# A helical minibinder on a DUF5615 surface

The binder covers a mostly helical surface of a DUF5615 domain-containing protein from Halobacteria. Short stretches of helix and their neighbouring loops present small hydrophobic side chains among charged and polar ones, and the 93-residue binder meets them with its helices 3 and 4.

Target sequence: MITFCTDEHVPSVFITTLRSNDYDVVRATDVFGEGTDDAQLLEYCGEHDRILLTHDKKDFSGTIGETVAHAGIVIYTDPVFLRRDPETAVRTLDRIFDHYPQKELANKRIWLDQWRT

Starting binder sequence: NSLEELKKYIDEEEMKRKFRKLQRKLYKEAIKNGLDINDEEVIKEAINKVGNKYDKEYEETAIKNGLDVLAMLKYLLMLVEQVNKEVLKELRQ

Structure prediction before any mutation:
Amino acid sequence: MITFCTDEHVPSVFITTLRSNDYDVVRATDVFGEGTDDAQLLEYCGEHDRILLTHDKKDFSGTIGETVAHAGIVIYTDPVFLRRDPETAVRTLDRIFDHYPQKELANKRIWLDQWRT
Amino acid sequence: NSLEELKKYIDEEEMKRKFRKLQRKLYKEAIKNGLDINDEEVIKEAINKVGNKYDKEYEETAIKNGLDVLAMLKYLLMLVEQVNKEVLKELRQ
């Protein structure tokens, strides 16, 4: 079972869809409340073996994602896609994990958009 | 649940009024910060921000009334996009 932590921007419809498709999802806001530091969030994910699901506009695609040890980061750029077609977005994640065991994502970043068909 | 059934549990005109107010605020802020409201990424962010603000309300309404949660959240998106199109048309004129 793939384990995620989602940032505060991930749409609720997508989280519900992930949970219905055997993904174990925790929301960052349920753990920390609002205003969580990006490095603290990524460190939490690493300590709990959860892949961070986050929007590209955060530092996670840059310096923090390169320097803080973590369990993997999946980056999306289009939150409306996640809202409009959450089933297709889940199938996109399925393709990623068909190619890589979760453990292979440690300290790596994967862009969801590159796996869309 | 059909769209007609879902509408019975939402004051659509009140929600659209709230969405217009928030979307105008978001786009005026974007313009103030030098962003282009014709930029698809700016538009998607605004839609998502409005959606995120109301996700919980729509989800809870669906649960309370035994409705399909995914259908209700898709109805929310439909309303947000409808209003977003109207607001952008207004601001571009």
């Amino acid at each position: 079972m793939i384990t995620f932590c989602t940032d505060e921007h991930v749409p609720s419809v997508f989280i519900t869809t992930l949970r219905s498709n055997d993904y174990d999802v925790v929301r960052a806001t349920d753990v920390f409340g609002e205003g969580t530091d990006d490095a603290q969030l990524l460190e939490y994910c690493g300590e709990h073996d959860r892949i961070l699901l986050t929007h590209d506009k955060k530092d996670f695609s840059g310096t923090i994602g390169e320097t803080v040890a973590h369990a993997g980061i999946v980056i999306y750029t289009d939150p409306v896609f996640l809202r409009r077609d959450p089933e297709t977005a889940v199938r996109t994640l399925d393709r990623i994990f068909d190619h890589y065991p979760q453990k292979e994502l440690a300290n790596k970043r994967i862009w969801l958009d590159q796996w869309r068909t | 649940n059909s769209l007609e059934e879902l509408k019975k549990y939402i004051d659509e005109e009140e929600m659209k009024r709230k969405f217009r107010k928030l979307q105008r605020k978001l786009y005026k802020e974007a313009i103030k910060n030098g962003l282009d409201i014709n930029d698809e990424e700016v538009i998607k962010e605004a839609i998502n921000k409005v959606g995120n603000k109301y996700d919980k309300e729509y989800e809870e309404t669906a649960i309370k009334n035994g409705l399909d949660v995914l259908a209700m959240l898709k109805y929310l998106l439909m309303l947000v996009e409808q209003v977003n199109k109207e607001v952008l048309k207004e601001l571009r004129q």

One side of this surface holds the target's Ser12, Val13 and Thr16, and the other its Asp78, Pro79, Val80, Arg83 and Arg84. Every structure and binding effect described here is computed, not measured. Each variant carries mutations in the binder and is compared with the template, the best design up to that point.

## Helices 3 and 4 against Ser12 and Arg83

The first variant combines Asp55Arg and Lys74His. Asp55 lies against the target's Ser12, hydrogen-bonds to its backbone and forms a salt bridge with Arg83, while Lys74 rests on the target's Pro86. The model says the pair greatly weakens the interface, so the template stays. No reliable bound arrangement emerges. Placing a positive charge beside Arg83 is a plausible cause, but the two mutations cannot be separated here.

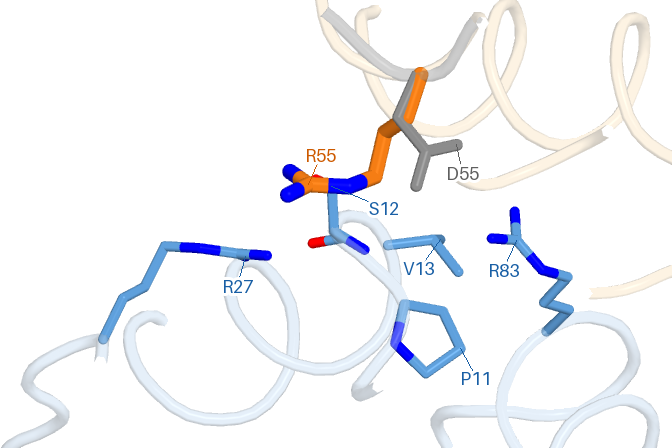
Asp55Arg laid onto the template's pose near the target's Ser12 and Arg83, with the old side chain gray, the new one orange and target residues blue. Dashes in these pictures mark polar contacts in a single prediction; some don't hold up in repeat predictions, and the text doesn't count them.

Asn52Ala shortens a helix 3 residue that hydrogen-bonds to the target's Arg83 and the backbone of its His9. This variant is predicted to bind better and becomes the template. Ala52 only grazes Arg83, and the binder's Asn48 also loses its bond to His9, but its Glu59 gains a salt bridge with the target's Arg27. Alanine suits a helix better than asparagine does, and it may let this one settle more favorably.

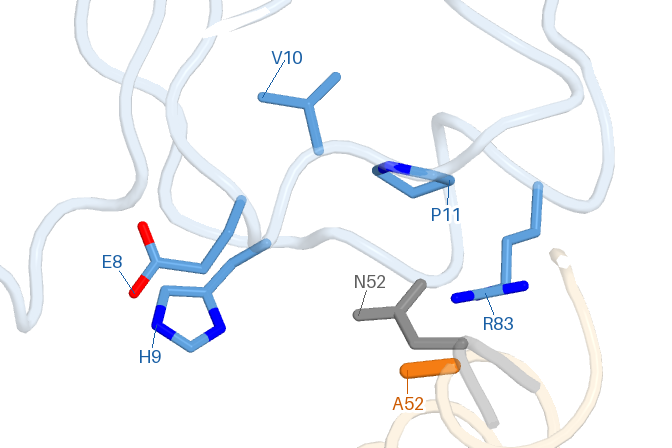
Asn52Ala near the target's His9 and Arg83.

Leu73Tyr puts an aromatic ring on helix 4, where leucine sits against the target's Ser12 and Val13. The mutation is predicted to weaken binding and is dropped. Tyr73 touches the same residues, and the binder's Asp55 gains a hydrogen bond to Ser12, but the salt bridges from Glu45 to the target's Lys57 and from Glu59 to its Arg27 disappear. The larger ring may nudge the binder out of position.

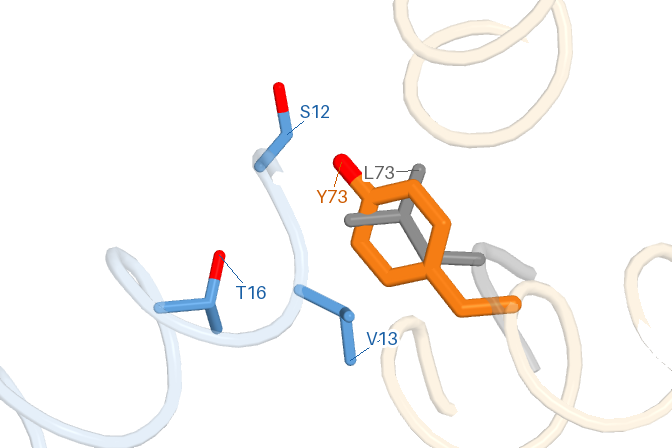
Leu73Tyr beside the target's Ser12, Val13 and Thr16.

Ala52Tyr enlarges the small side chain that brushes the target's Arg83. According to the model, the interface becomes much weaker, and Ala52 stays. The variant has no dependable placement on the target, so there are no new contacts to inspect. A rigid ring probably needs more room than this position offers.

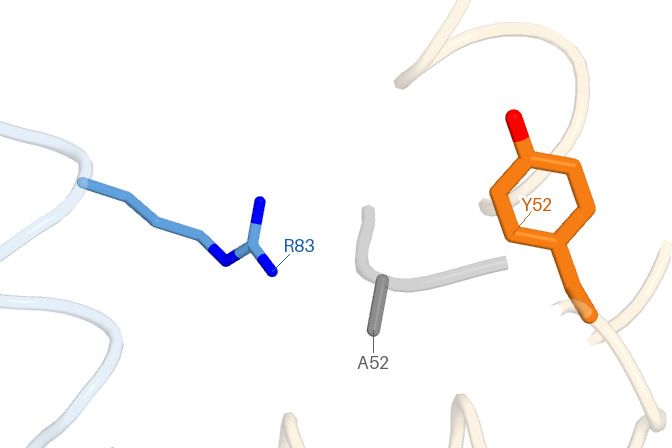
Ala52Tyr laid onto the template's pose near the target's Arg83.

Asp55Phe comes next, together with Leu73Ala. The aspartate links the target's Ser12 and Arg83, and the leucine covers its Ser12 and Val13. The variant is predicted to bind far worse and is set aside. The model cannot dock it with confidence. Both mutations alter the binder's hold around Ser12, so either or both could be responsible.

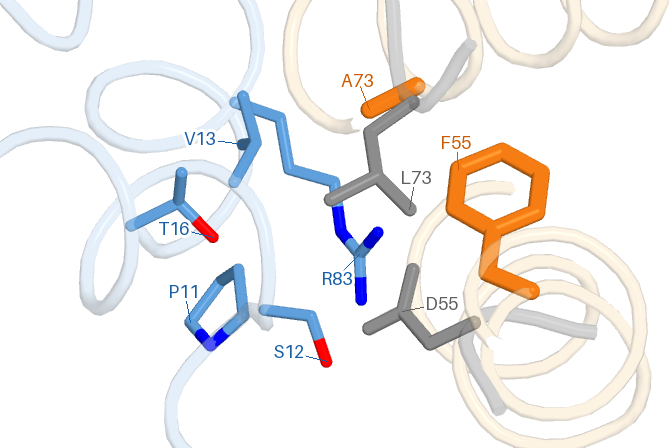
Asp55Phe and Leu73Ala laid onto the template's pose near the target's Ser12, Val13 and Arg83.

Asp55Phe alone replaces the carboxylate between the target's Ser12 and Arg83 while keeping the binder's Leu73. It sharply weakens predicted binding, and the template is unchanged. Again no convincing complex forms, so this mutation is damaging enough by itself. Phenylalanine can neither accept the backbone hydrogen bond nor balance the arginine's charge, which likely explains the loss.

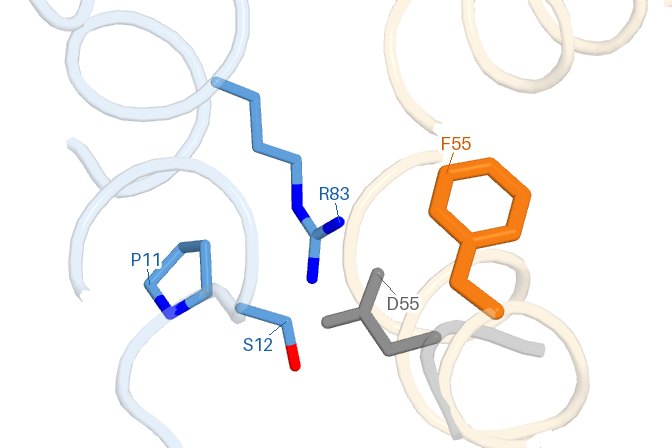
Asp55Phe laid onto the template's pose near the target's Pro11, Ser12 and Arg83.

## Around Arg83, Arg84 and Lys57

Gly51Ala and Leu77Met arrive together. Gly51, on helix 3, has only a glancing contact with the target's Arg83, while Leu77, on helix 4, leans on its Arg83 and Arg84. The model says the pair strengthens the interface, and both mutations join Ala52 in the template. Ala51 now packs against Arg83, and Met77 keeps that contact while giving up Arg84. An arginine has a hydrocarbon stem that nonpolar groups can cover, and replacing glycine usually steadies a helix. Either effect could contribute, and neither mutation can be credited alone.

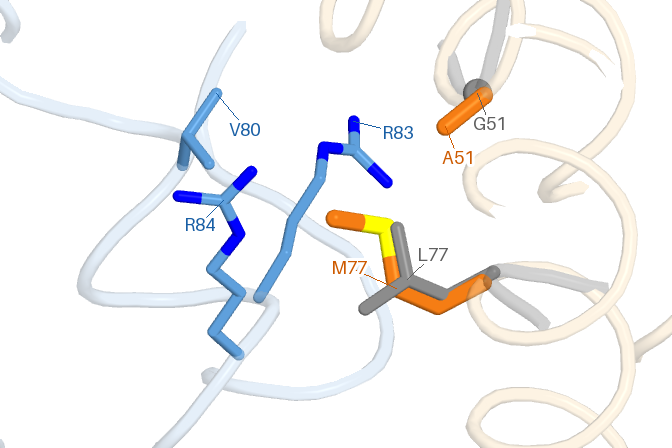
Gly51Ala and Leu77Met around the target's Val80, Arg83 and Arg84.

Glu45Asp shortens the helix 3 side chain that forms a salt bridge with the target's Lys57. The variant is expected to bind about as well, so Glu45 is kept. Asp45 makes no lasting contact with the target. The bridge seems to contribute little, as is common for charge pairs exposed to water.

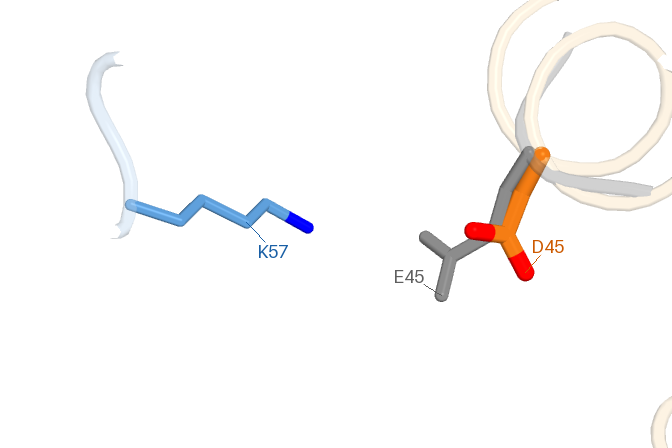
Glu45Asp near the target's Lys57.

Ala52Gln is paired with Ile63Lys, both on helix 3. Ala52 lightly touches the target's Arg83, and Ile63 has no persistent contact with the target. Together they have no clear effect on predicted binding and are not carried forward. Gln52 hydrogen-bonds to the target's His9, while Lys63 stays uninvolved. Glutamine is flexible and comfortable in a helix, so it may fit where tyrosine does not.

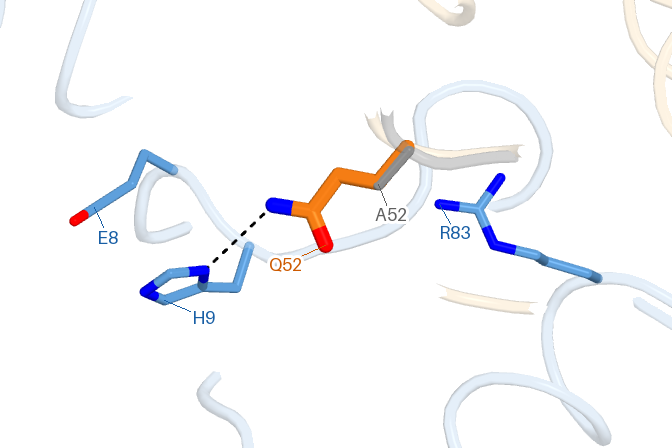
Ala52Gln near the target's Glu8, His9 and Arg83.

## The Val80 and Val13 patches and their neighbours

Lys44Leu changes a helix 3 residue that lies along the target's Asp78 and Val80 and forms a salt bridge with Asp78. The model says the mutation severely weakens the interface, so Lys44 stays. Leu44 still meets Val80 but loses Asp78 entirely, and the binder's Leu70 comes away from the target's Thr16. Lysine appears to do two jobs here, covering the valine with its stem and pairing with the aspartate through its tip. Leucine can do only the first.

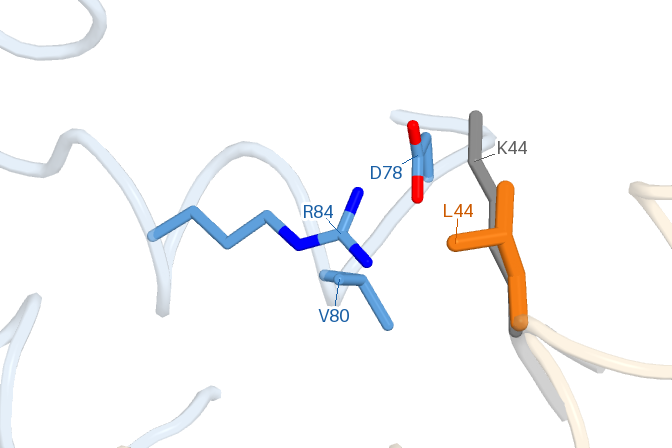
Lys44Leu beside the target's Asp78 and Val80.

Ile47Leu and Leu73Ser alter separate hydrophobic contacts, Ile47 with the target's Val80 and Leu73 with its Ser12 and Val13. This variant is predicted to bind far worse and is discarded. Leu47 still reaches Val80, but Ser73 touches only Val13. The binder's Asp55 also loses its hold on Ser12, and its Glu59 loses the bridge to the target's Arg27. These losses suggest that the Ser12 side of the interface has loosened, though this variant alone cannot assign the cause.

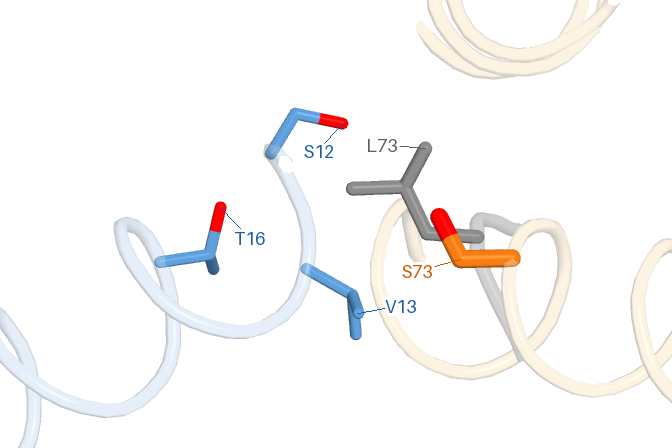
Leu73Ser beside the target's Ser12, Val13 and Thr16.

Ile47Leu by itself swaps the side chain resting on the target's Val80 for its isomer. Predicted binding is essentially unchanged, and the template keeps isoleucine. Leu47 covers Val80 too, so either shape seems to serve. This points to Leu73Ser as the main problem in the previous variant, probably because serine is too small and polar to replace leucine's packing.

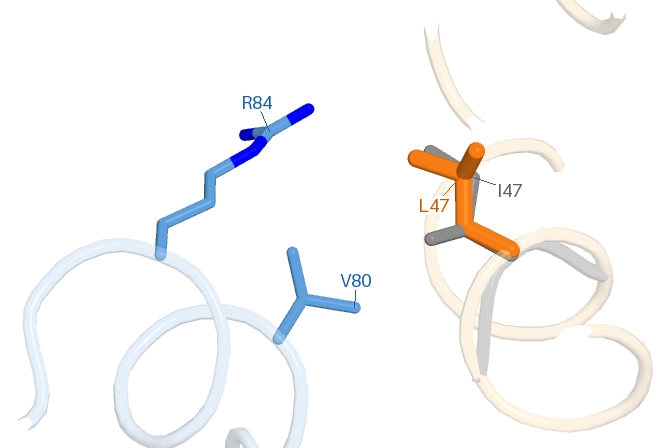
Ile47Leu near the target's Val80 and Arg84.

Ala52Val and Asp55Leu place branched hydrophobic groups on neighbouring turns of helix 3. Ala52 skims the target's Arg83, and Asp55 engages both that arginine and Ser12. The model says the interface is far weaker, and neither mutation is kept. It finds no trustworthy binding position. As in the other Asp55 variants, losing the carboxylate is a likely cause, which leaves the effect of Val52 unknown.

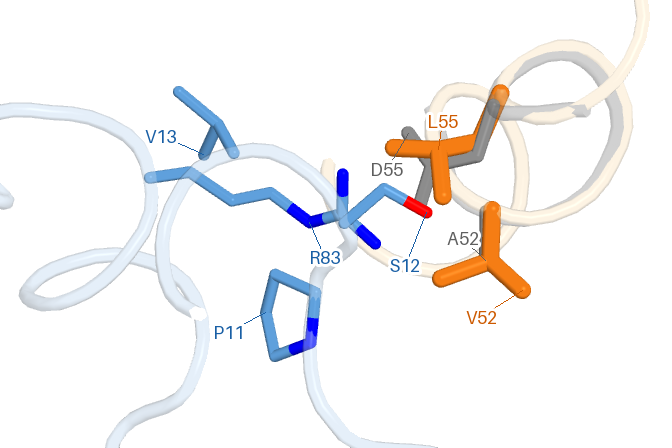
Ala52Val and Asp55Leu laid onto the template's pose near the target's Ser12, Val13 and Arg83.

Asn48Glu is combined with Leu73Phe. Asn48, on helix 3, touches the target's Pro79 and hydrogen-bonds to its Arg83, while Leu73 lies over its Ser12 and Val13. The variant is computed to bind worse, so the template stands. Glu48 keeps Pro79 and both packs against Arg83 and forms a salt bridge with it. Phe73 keeps leucine's partners, but a salt bridge that the template has between its Lys74 and the target's Glu87 is lost. The earlier tyrosine result makes the ring at 73 a suspect, although Glu48 may also play a part.

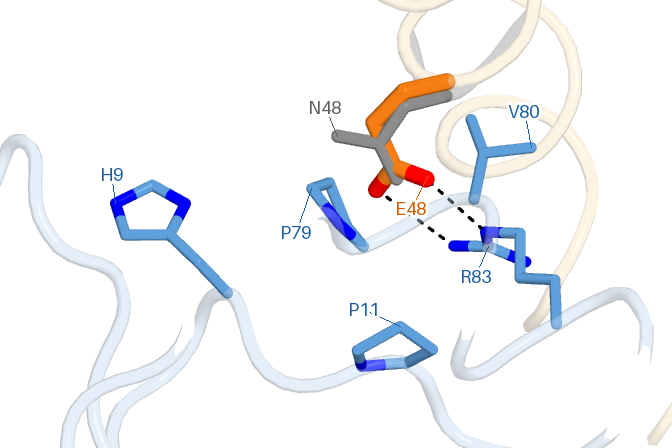
Asn48Glu near the target's His9, Pro79 and Arg83.

## Along helix 3, facing Arg83, His9 and Lys57

Ala51Phe replaces the methyl group tucked against the target's Arg83 with a large aromatic side chain. It is predicted to weaken binding greatly, and Ala51 is retained. The model gives no credible complex. The helix probably runs so close to the target here that a ring cannot fit.

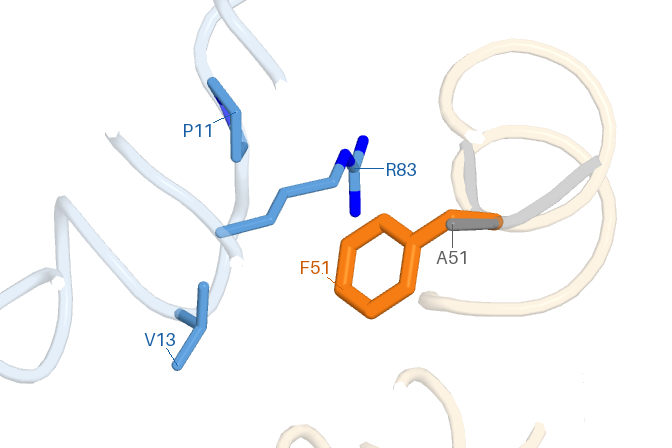
Ala51Phe laid onto the template's pose near the target's Pro11, Val13 and Arg83.

Glu45Lys reverses the charge of the residue paired with the target's Lys57. The model says the interface is about as strong as before, and the template is unchanged. Lys45 has no stable partner on the target. It can presumably turn toward solvent and avoid the like charge, further evidence that this salt bridge is dispensable.

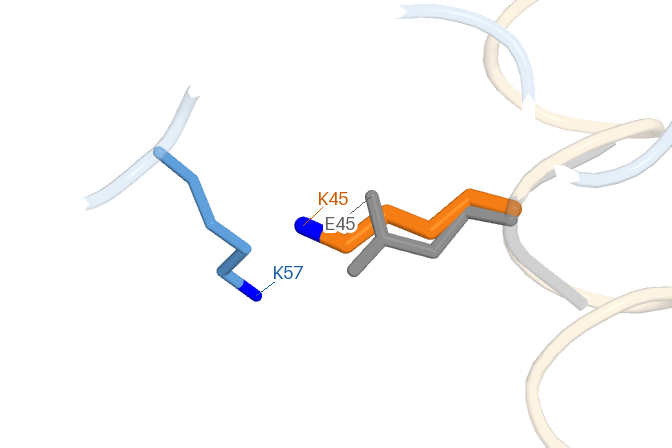
Glu45Lys near the target's Lys57.

Ala52Gln, now without Ile63Lys, lengthens the side chain that just reaches the target's Arg83. The variant is predicted to bind about as well, so alanine stays. Gln52 again hydrogen-bonds to the target's His9. The cost of ordering a flexible polar side chain and stripping away its water may cancel the benefit of that bond.

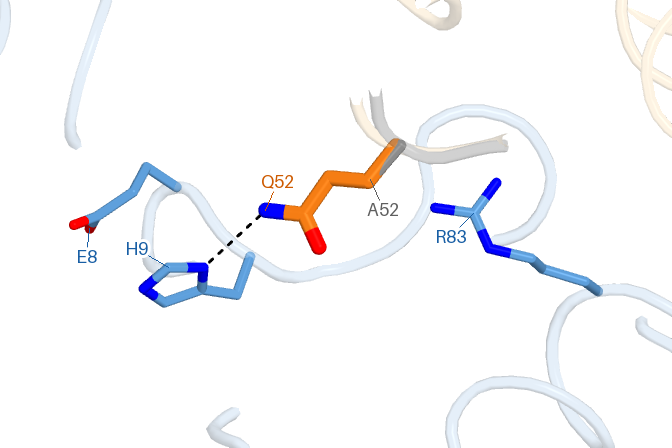
Ala52Gln beside the target's Glu8, His9 and Arg83.

Glu45Gln keeps the length of the side chain that pairs with the target's Lys57 but removes its charge. It has no appreciable effect on predicted binding and is not adopted. Gln45 makes no regular contact with the target. Shortening, reversing and neutralizing this residue all give similar results, so the interface does not appear to depend on it.

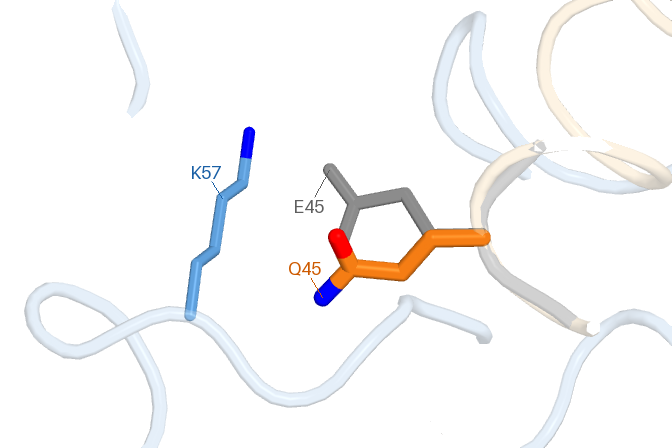
Glu45Gln near the target's Lys57.

## What this surface asks of a binder

The best design overall carries Gly51Ala, Asn52Ala and Leu77Met. It is predicted to bind far better than the starting design, and its interface is modelled with confidence.

Final binder sequence: NSLEELKKYIDEEEMKRKFRKLQRKLYKEAIKNGLDINDEEVIKEAINKVAAKYDKEYEETAIKNGLDVLAMLKYLMMLVEQVNKEVLKELRQ

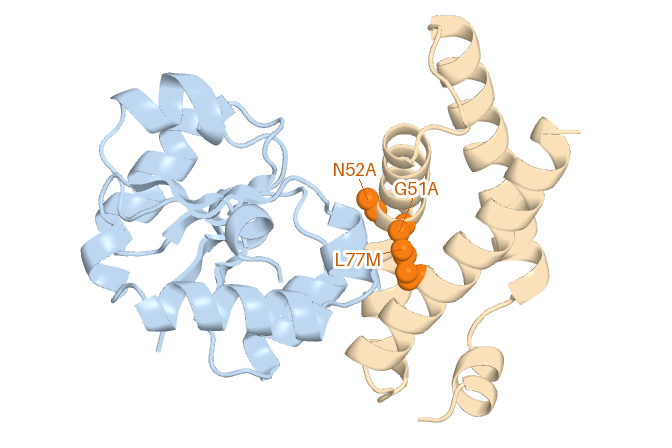
The final complex, with the target pale blue, the binder pale orange and the side chains that differ from the start shown as orange spheres.

The predictions favor two charged anchors on the binder: Asp55, between the target's Ser12 and Arg83, and Lys44, across its Asp78 and Val80. They also favor medium-sized aliphatic side chains on the target's valines, with leucine at binder position 73 over Val13 and isoleucine or leucine at 47 over Val80.

Around the target's Arg83, the preferred design has alanine at 51 and methionine at 77, tested only as a pair, and keeps Asn48. Position 52 takes alanine or glutamine about equally well. The binder's Leu70 against Thr16, and its salt bridges from Glu59 to Arg27, Lys74 to Glu87 and Glu81 to Arg84, complete the modelled interface, though their individual worth is untested. Position 45 tolerates acidic, basic and neutral polar residues.

The predictions argue against aromatic rings at 51, 52 and 73, a small polar residue at 73, and the loss of either charged anchor. An added hydrogen bond or salt bridge does not guarantee a predicted gain, and on this surface a side chain's fit appears to matter as much as the bonds it can make.